Interviewer: How does the starting nanobody sit on its target, the molybdopterin synthase sulfur carrier subunit from Bacillales?

Target: MINVLLFAGIREKAGRDTIRCERKGITVGELKLWLAETYPELADDMKRVMIAVNEEFADDSTVLKDGDQVAVIPPVSGG

Starting design: QVQLQESGGGLVQAGGSLRLSCAASGNGSSLAVMGWYRQAPGKEREFVAAILRSGSAKYADSVKGRFTISRDNAKNTVYLQMNSLKPEDTAVYYCASLIGGYWGQGTQVTVSS

In silico complex, binder last:
């Protein structure tokens, strides 16, 4: 179980603070694709977010483990 | 409510250094992810660097190796050390709370050739 934490405008679009993902052995990049596919309202945001895994910035190649806490950090709007 | 105040901007020659500071008022999760963005004339605002409360940092490719973001959690202050500055770094630099969606007013950095 991967716990996905949502904030700010992404949280508002999703209507929830968290999403639980039961996929195993996926990367951060694969998680973003799954989020965009499963929650189409977030699809554009997933192109621009930064990801932190257990309080550390992670790139798309980072492999996720059971129990990981994944923060989806929205870009601050440029205006 | 979070308020962000940048300082440290100015005019500097190419190859020089500046250190920007961002004092944040507020508490809690809104300050968990802090960062710097910049906007040059006629361009869109772009990401520069971000830092987590843990100290983990992420940088735009254009500044990696030249800029260092840091924070003092006790003072609620975020810093951007800018070394080896280029004319292309000329912009208004904005401090941001990425989780809270708050911006500072911006501080001008001008790098002369």
């Amino acid at each position: 179980m991967i716990n996905v934490l949502l904030f700010a405008g992404i949280r508002e679009k999703a209507g929830r603070d968290t999403i639980r993902c039961e996929r195993k052995g996926i990367t951060v990049g694969e998680l973003k694709l799954w989020l965009a596919e499963t929650y189409p309202e977030l699809a554009d945001d997933m192109k621009r977010v930064m990801i932190a895994v257990n309080e550390e910035f992670a790139d798309d190649s980072t492999v996720l483990k059971d129990g990981d806490q994944v923060a989806v950090i929205p870009p601050v709007s440029g205006g | 409510q979070v308020q962000l105040q940048e300082s440290g901007g100015g005019l500097v020659q190419a190859g020089g250094s500046l250190r920007l500071s961002c004092a944040a008022s507020g508490n809690g999760s809104s300050l968990a992810v802090m960062g710097w963005y910049r906007q040059a004339p006629g361009k869109e605002r772009e990401f520069v660097a971000a830092i987590l409360r843990s100290g983990s940092a992420k940088y735009a490719d254009s500044v990696k190796g030249r800029f260092t973001i840091s924070r003092d959690n006790a003072k609620n202050t975020v810093y951007l050390q800018m070394n080896s500055l280029k004319p292309e770094d000329t912009a208004v630099y904005y401090c941001a709370s990425l989780i809270g969606g708050y911006w500072g007013q911006g501080t001008q950095v001008t790098v002369s050739s």

Designer: All structures and effects on binding here are computed predictions, not measurements. Numbering is sequential along each chain. The binder's CDR2 lies along target Glu55, Glu56 and Phe57, while CDR1 and CDR3 meet hydrophobic Phe7, Ile73 and Val76. The framework covers target Met50 and the tail from Val76 onward.

Interviewer: What do the binder substitutions Val33Arg, Ile51Lys, Leu52Met and Ser56Lys do?

Designer: Val33 touches target Ile73, Ile51 grazes Phe57, Leu52 spans Glu55 to Phe57, and Ser56 hydrogen-bonds to Glu56 and Phe57's backbone. The set is predicted to be strongly deleterious. No reliable pose emerges; burying new charges may be costly.

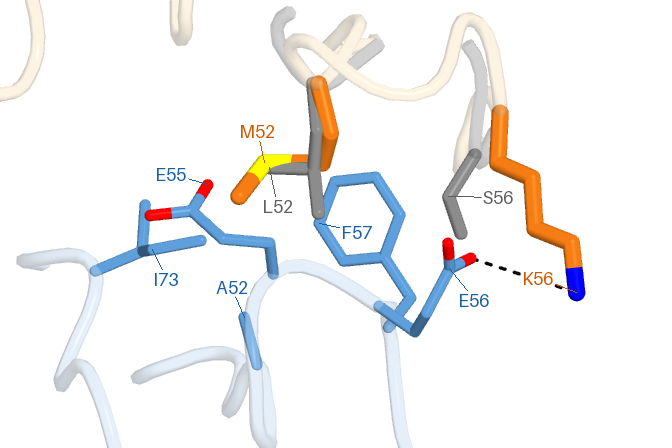
Leu52Met and Ser56Lys near target Glu55, Glu56 and Phe57, with old side chains gray, new ones orange and target residues blue. Here and below, any dashes link polar atoms that lie close in one sampled model; the discussion ignores those that don't recur across predictions.

Interviewer: And Val33Tyr, Ala50Ser, Lys58Asp and Leu98Phe?

Designer: Binder Ala50 and Lys58 both rest against target Met50 and Phe57, Val33 against Ile73, and Leu98 against Ile73 and Val76. Affinity is expected to fall sharply. The placement is uncertain, though two aromatics could crowd target Ile73.

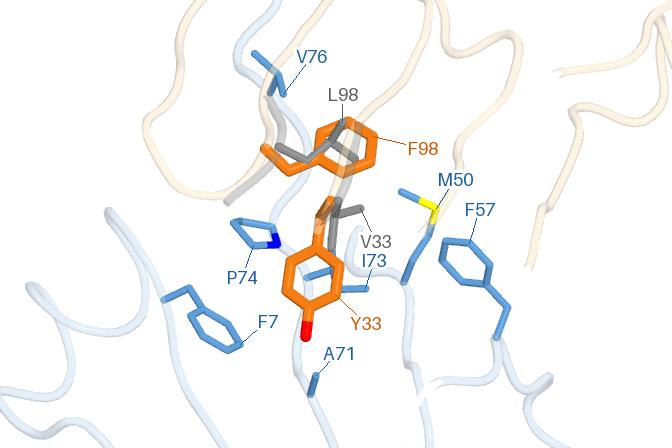
Leu98Phe and Val33Tyr, overlaid on the earlier pose, near target Ile73 and Val76.

Interviewer: What about Val33Tyr with only Ile51Val?

Designer: Val33 meets target Ile73, and Ile51 skims Phe57. This pair is predicted to be deleterious. Tyr33 adds target Ala71, but Val51 has no stable contact and binder Leu98 loses Val76. The ring may displace its neighbors.

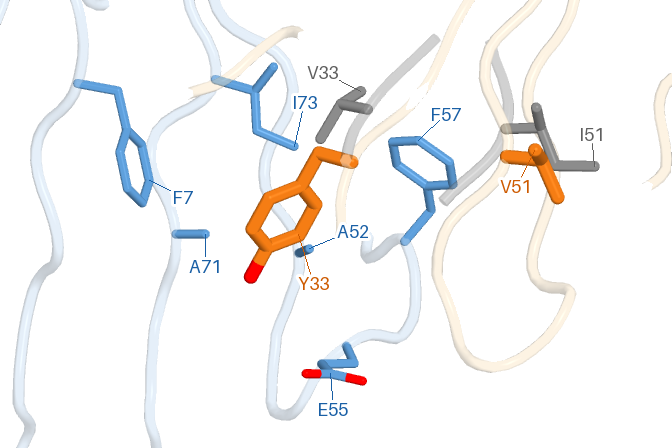
Val33Tyr and Ile51Val near target Phe57, Ala71 and Ile73.

Interviewer: Ser54Lys, Lys58Phe, Ser97Leu and Leu98Val?

Designer: Ser54 hydrogen-bonds to target Glu55's backbone, Lys58 covers Met50 and Phe57, Ser97 brushes Val76, and Leu98 bridges Ile73 and Val76. A large reduction in affinity is expected. Without a dependable pose, the cause stays open.

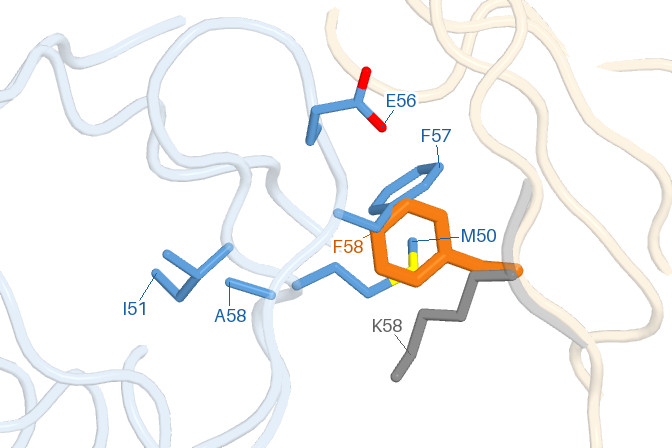
Lys58Phe, overlaid on the earlier pose, near target Met50 and Phe57.

Interviewer: How do Val33Met, Ala50Trp, Ser56Met and Lys58Val fare?

Designer: The old residues contact target Ile73, Met50 and Phe57, with Ser56 bonding to Glu56 and Phe57's backbone. The prediction is strongly deleterious, with no settled pose. Tryptophan may not fit where alanine does, and methionine lacks serine's hydroxyl.

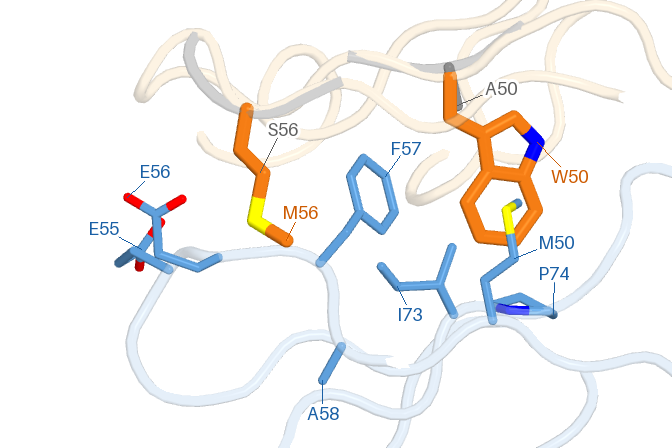
Ala50Trp and Ser56Met, overlaid on the earlier pose, near target Met50, Glu56 and Phe57.

Interviewer: Take Ile51Val, Ala57Leu, Leu98Ala and Ile99Leu.

Designer: Binder Ile51 and Ala57 graze target Phe57, Leu98 covers Ile73 and Val76, and Ile99 meets Phe7. These are expected to reduce affinity. The binder shifts: Ala98 moves to target Phe7, Leu99 loses steady contact, and Ser56 loses its bond to Phe57. Shrinking Leu98 plausibly removes an anchor.

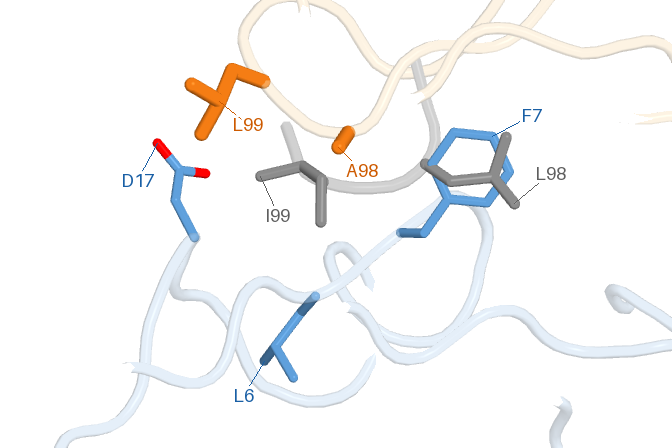
Leu98Ala and Ile99Leu near target Leu6 and Phe7, with the old binder overlaid on the new pose.

Interviewer: What of Ser29Glu, Ile51Val, Ala57Thr and Ile99Leu?

Designer: Ser29 has no regular contact, binder positions 51 and 57 skim target Phe57, and Ile99 touches Phe7. The combination is predicted to be beneficial and replaces the starting design as the incumbent. Leu99 reaches both target Phe7 and Ile73, while the other three positions contact little, as before. Better hydrophobic filling is plausible, but no substitution is isolated.

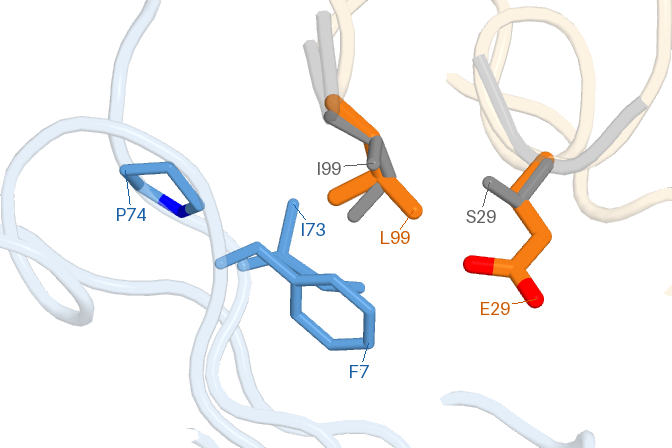
Ile99Leu and Ser29Glu with target Phe7, Ile73 and Pro74.

Interviewer: On that incumbent, Ala50Ile and Leu52Val?

Designer: Binder Ala50 now touches only target Phe57, and Leu52 spans Glu55 to Phe57. The pair is expected to reduce affinity greatly. No trustworthy pose forms; isoleucine may crowd the ring while valine covers less.

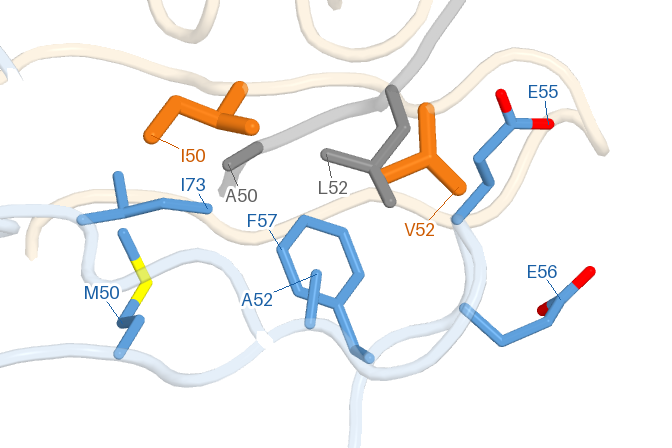
Leu52Val and Ala50Ile near target Met50, Glu55 and Phe57.

Interviewer: And Leu52Ile with Gly101Glu?

Designer: Leu52 lies along target Glu55 to Phe57, and Gly101 just brushes Val76. They are expected to enhance affinity, and both carry forward. Ile52 keeps the same partners. Glu101 rests against target Ala8 and Pro74 and hydrogen-bonds to Gly9's backbone, a new attachment that may explain the gain.

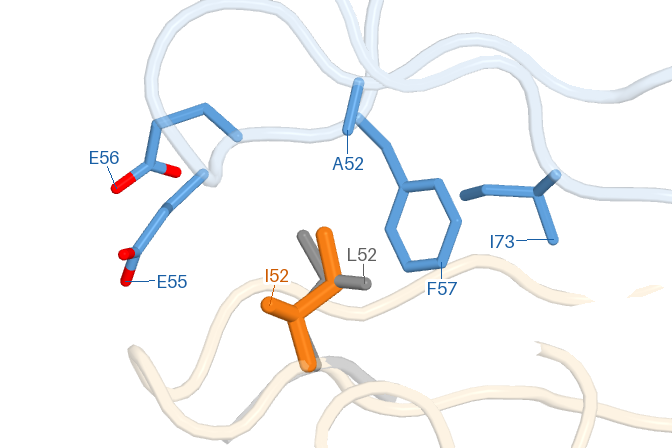
Leu52Ile beside target Glu55, Glu56 and Phe57.

Interviewer: Next, Ile52Met and Leu98Ile?

Designer: Ile52 covers target Glu55 to Phe57, and Leu98 covers Ile73 and Val76. This round is predicted to be deleterious. Met52 adds target Ala52, but Ile98 loses Ile73, and binder Glu101 loses Gly9 and Pro74. Branching nearer the backbone at 98 may unsettle CDR3.

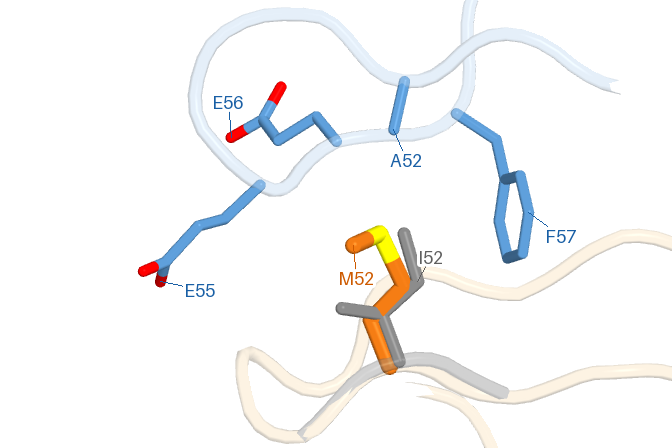
Ile52Met near target Ala52, Glu55 and Phe57.

Interviewer: Ile52Trp, Lys58Asn, Leu98Ser and Leu99His?

Designer: Ile52 and Lys58 flank target Phe57, while the leucines cover Phe7, Ile73 and Val76. Expected affinity drops steeply. The pose shifts, with Trp52 reaching target Phe7 and Ser98 leaving Ile73 and Val76. New hydrogen bonds to Glu55 apparently cannot offset the disrupted hydrophobic fit.

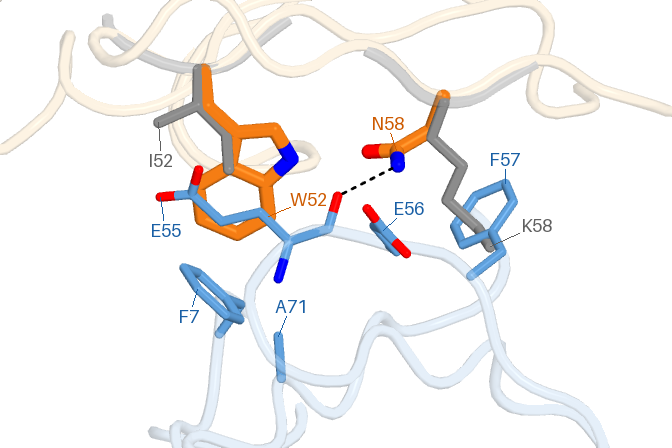
Ile52Trp and Lys58Asn near target Phe7, Glu55 and Phe57, with the old binder overlaid on the new pose.

Interviewer: What happens with Ala50Ser and Ser56Thr?

Designer: Binder Ala50 touches target Phe57, and Ser56 bonds to Glu56 and Phe57's backbone. Though chemically modest, the pair is predicted to be strongly deleterious. No credible pose remains, suggesting that at least one site tolerates little added bulk or altered polarity.

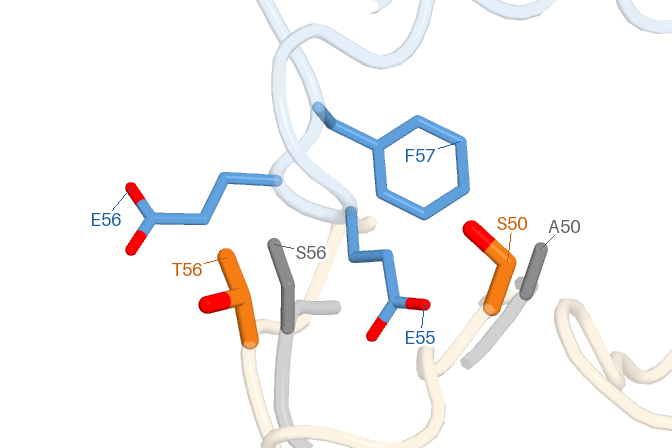
Ser56Thr and Ala50Ser near target Glu56 and Phe57.

Interviewer: Consider Ile52Met, Ser56Phe, Thr57Tyr and Lys58Thr.

Designer: All four binder positions border target Phe57, with Ser56 also bonding to Glu56 and Lys58 reaching Met50. They are expected to reduce affinity substantially. Phe56 still touches target Glu56 but forms neither of serine's hydrogen bonds, and Thr58 loses Met50. Both losses probably matter.

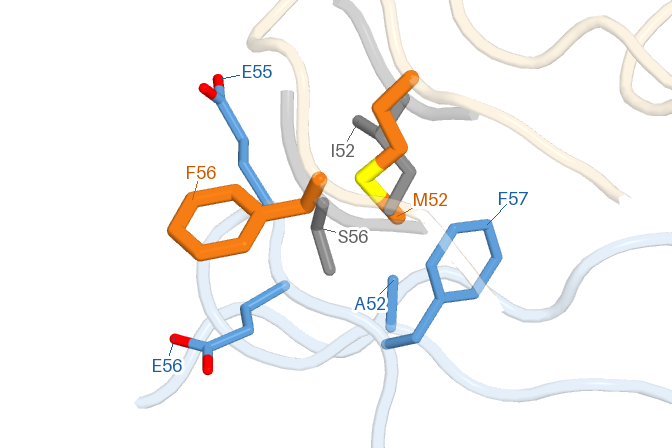
Ile52Met and Ser56Phe near target Glu55, Glu56 and Phe57.

Interviewer: How about Ile52Thr and Leu99Met?

Designer: Ile52 spans target Glu55 to Phe57, and Leu99 joins Phe7 and Ile73. The predicted effect is highly deleterious. Thr52 bonds to target Glu55's backbone but loses Glu56, Met99 loses Ile73, and binder Glu101 releases Gly9. The new bond seems poor compensation.

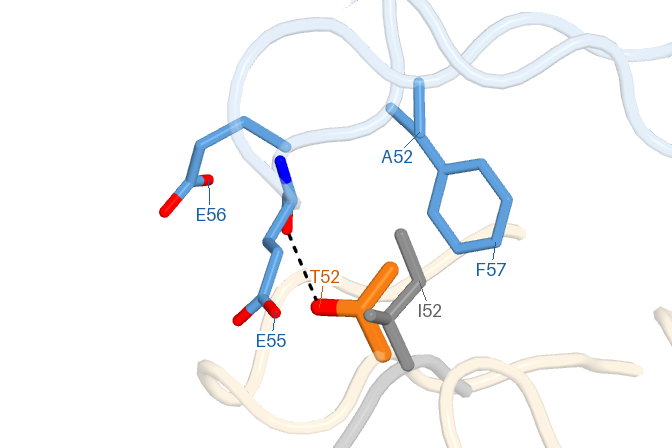
Ile52Thr beside target Glu55, Glu56 and Phe57.

Interviewer: And Val33Ile, Ile52Leu, Leu98Ile and Leu99Ile?

Designer: Val33 and both leucines converge on target Ile73, while Ile52 covers Glu55 to Phe57. A major loss of affinity is expected. Positions 33 and 52 keep their partners, but both CDR3 isoleucines miss Ile73, and binder Glu101 loses Gly9 and Pro74. Shape appears to matter even with hydrophobicity preserved.

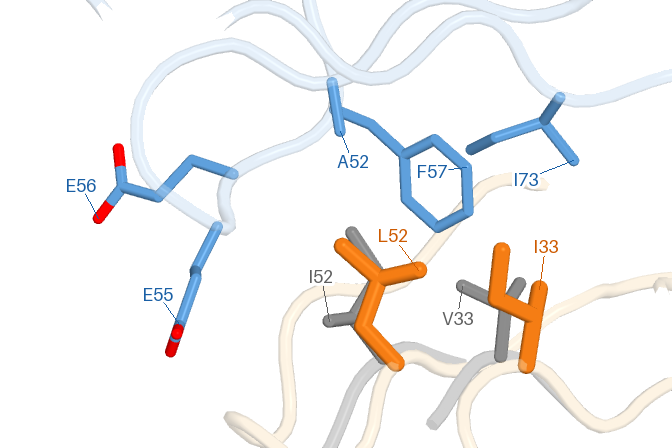
Ile52Leu and Val33Ile near target Phe57 and Ile73.

Interviewer: Ser56Tyr and Leu98Tyr?

Designer: Ser56 bonds to target Glu56 and Phe57, and Leu98 sits against Ile73 and Val76. Together they are predicted to be severely deleterious. The binder finds no convincing placement, perhaps because the rings are too large.

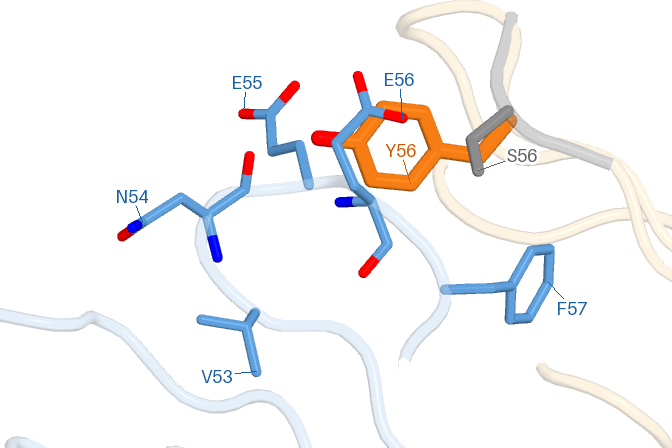
Ser56Tyr, overlaid on the earlier pose, near target Glu56 and Phe57.

Interviewer: What do Ser54Val and Lys58Met do?

Designer: Ser54 bonds to target Glu55's backbone, and Lys58 lies across Met50 and Phe57. They are expected to reduce affinity. Met58 keeps both partners, but Val54 touches Glu55 without bonding, and binder Glu101 loses its Gly9 bond. The missing hydroxyl is a reasonable suspect.

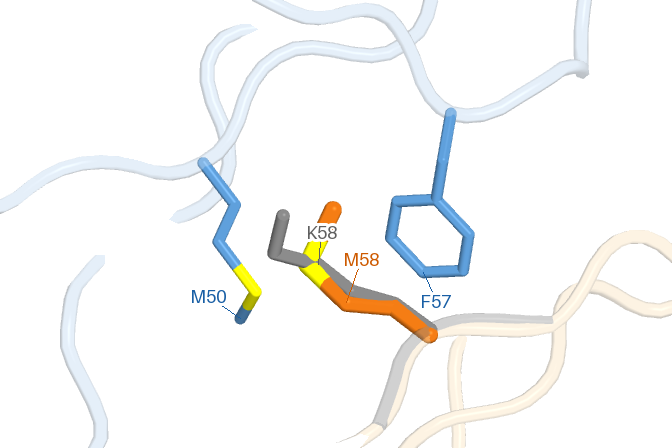
Lys58Met against target Met50 and Phe57.

Interviewer: Thr57Ser with Leu99Arg?

Designer: Binder Thr57 skims target Phe57, and Leu99 contacts Phe7 and Ile73. These are predicted to be strongly deleterious. Arg99 gains target Leu5 and a backbone bond with Ala8, but leaves Ile73 and approaches Arg11. Charge repulsion may contribute, and binder Glu101 loses Ala8, Gly9 and Pro74.

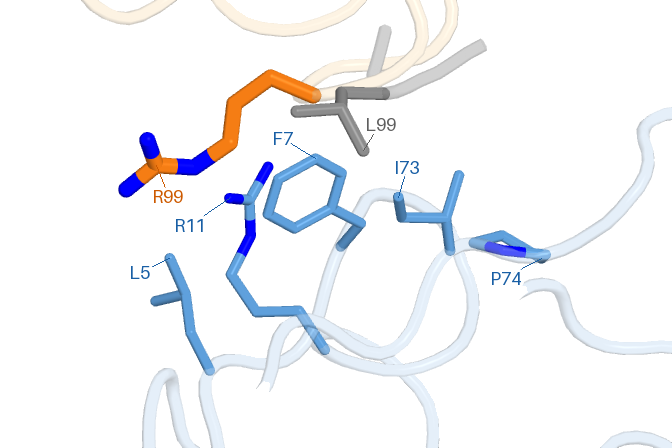
Leu99Arg near target Leu5, Phe7 and Arg11.

Interviewer: And Ser30Ala with Gly100Val?

Designer: Neither old residue contacts the target consistently. The pair is predicted to be beneficial and is kept. Val100 grazes target Ala8, Ala30 stays clear, and binder Tyr37 gains a hydrogen bond to Val76's backbone. Replacing glycine might stiffen CDR3, but the contacts explain little.

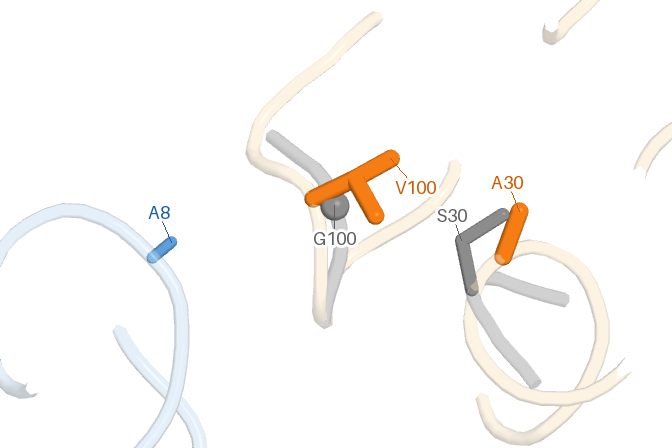
Gly100Val and Ser30Ala, shown with target Ala8.

Interviewer: Which design is best overall?

Designer: That incumbent, carrying Ser29Glu, Ser30Ala, Ile51Val, Leu52Ile, Ala57Thr, Ile99Leu, Gly100Val and Gly101Glu. It is expected to bind far better than the start, and its modelled interface is confident. In this complex, binder Glu29 also touches target Phe7 and forms a salt bridge with Arg11.

Final design: QVQLQESGGGLVQAGGSLRLSCAASGNGEALAVMGWYRQAPGKEREFVAAVIRSGSTKYADSVKGRFTISRDNAKNTVYLQMNSLKPEDTAVYYCASLLVEYWGQGTQVTVSS

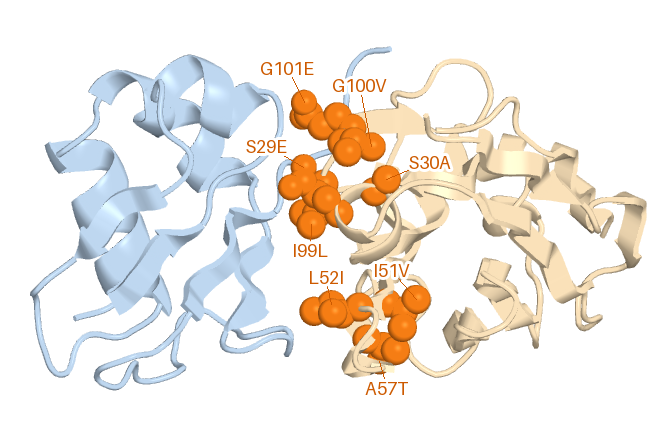
The final complex, target pale blue and binder pale orange, with side chains that differ from the start as orange spheres.

Interviewer: So what does this target want from a binder?

Designer: The predictions favor snug aliphatic side chains on the target's Phe7, Ile73 and Val76 patch: binder Val33, Leu98 and Leu99. Along target Glu55 to Phe57, they favor small Ala50, hydrophobic Ile52, and serines at 54 and 56 for backbone hydrogen bonds, with long Lys58 reaching target Met50. Binder Glu101 suits target Gly9's backbone and Glu29 complements Arg11, while framework Phe47 covers Met50 and Tyr37 and Trp103 hold the tail.

They disfavor bulky aromatics at binder positions 33, 50, 52, 56 and 98, isoleucine in place of the CDR3 leucines, loss of those serine hydroxyls, and positive charge near target Arg11. Since substitutions always come in groups, each single-position preference remains an inference.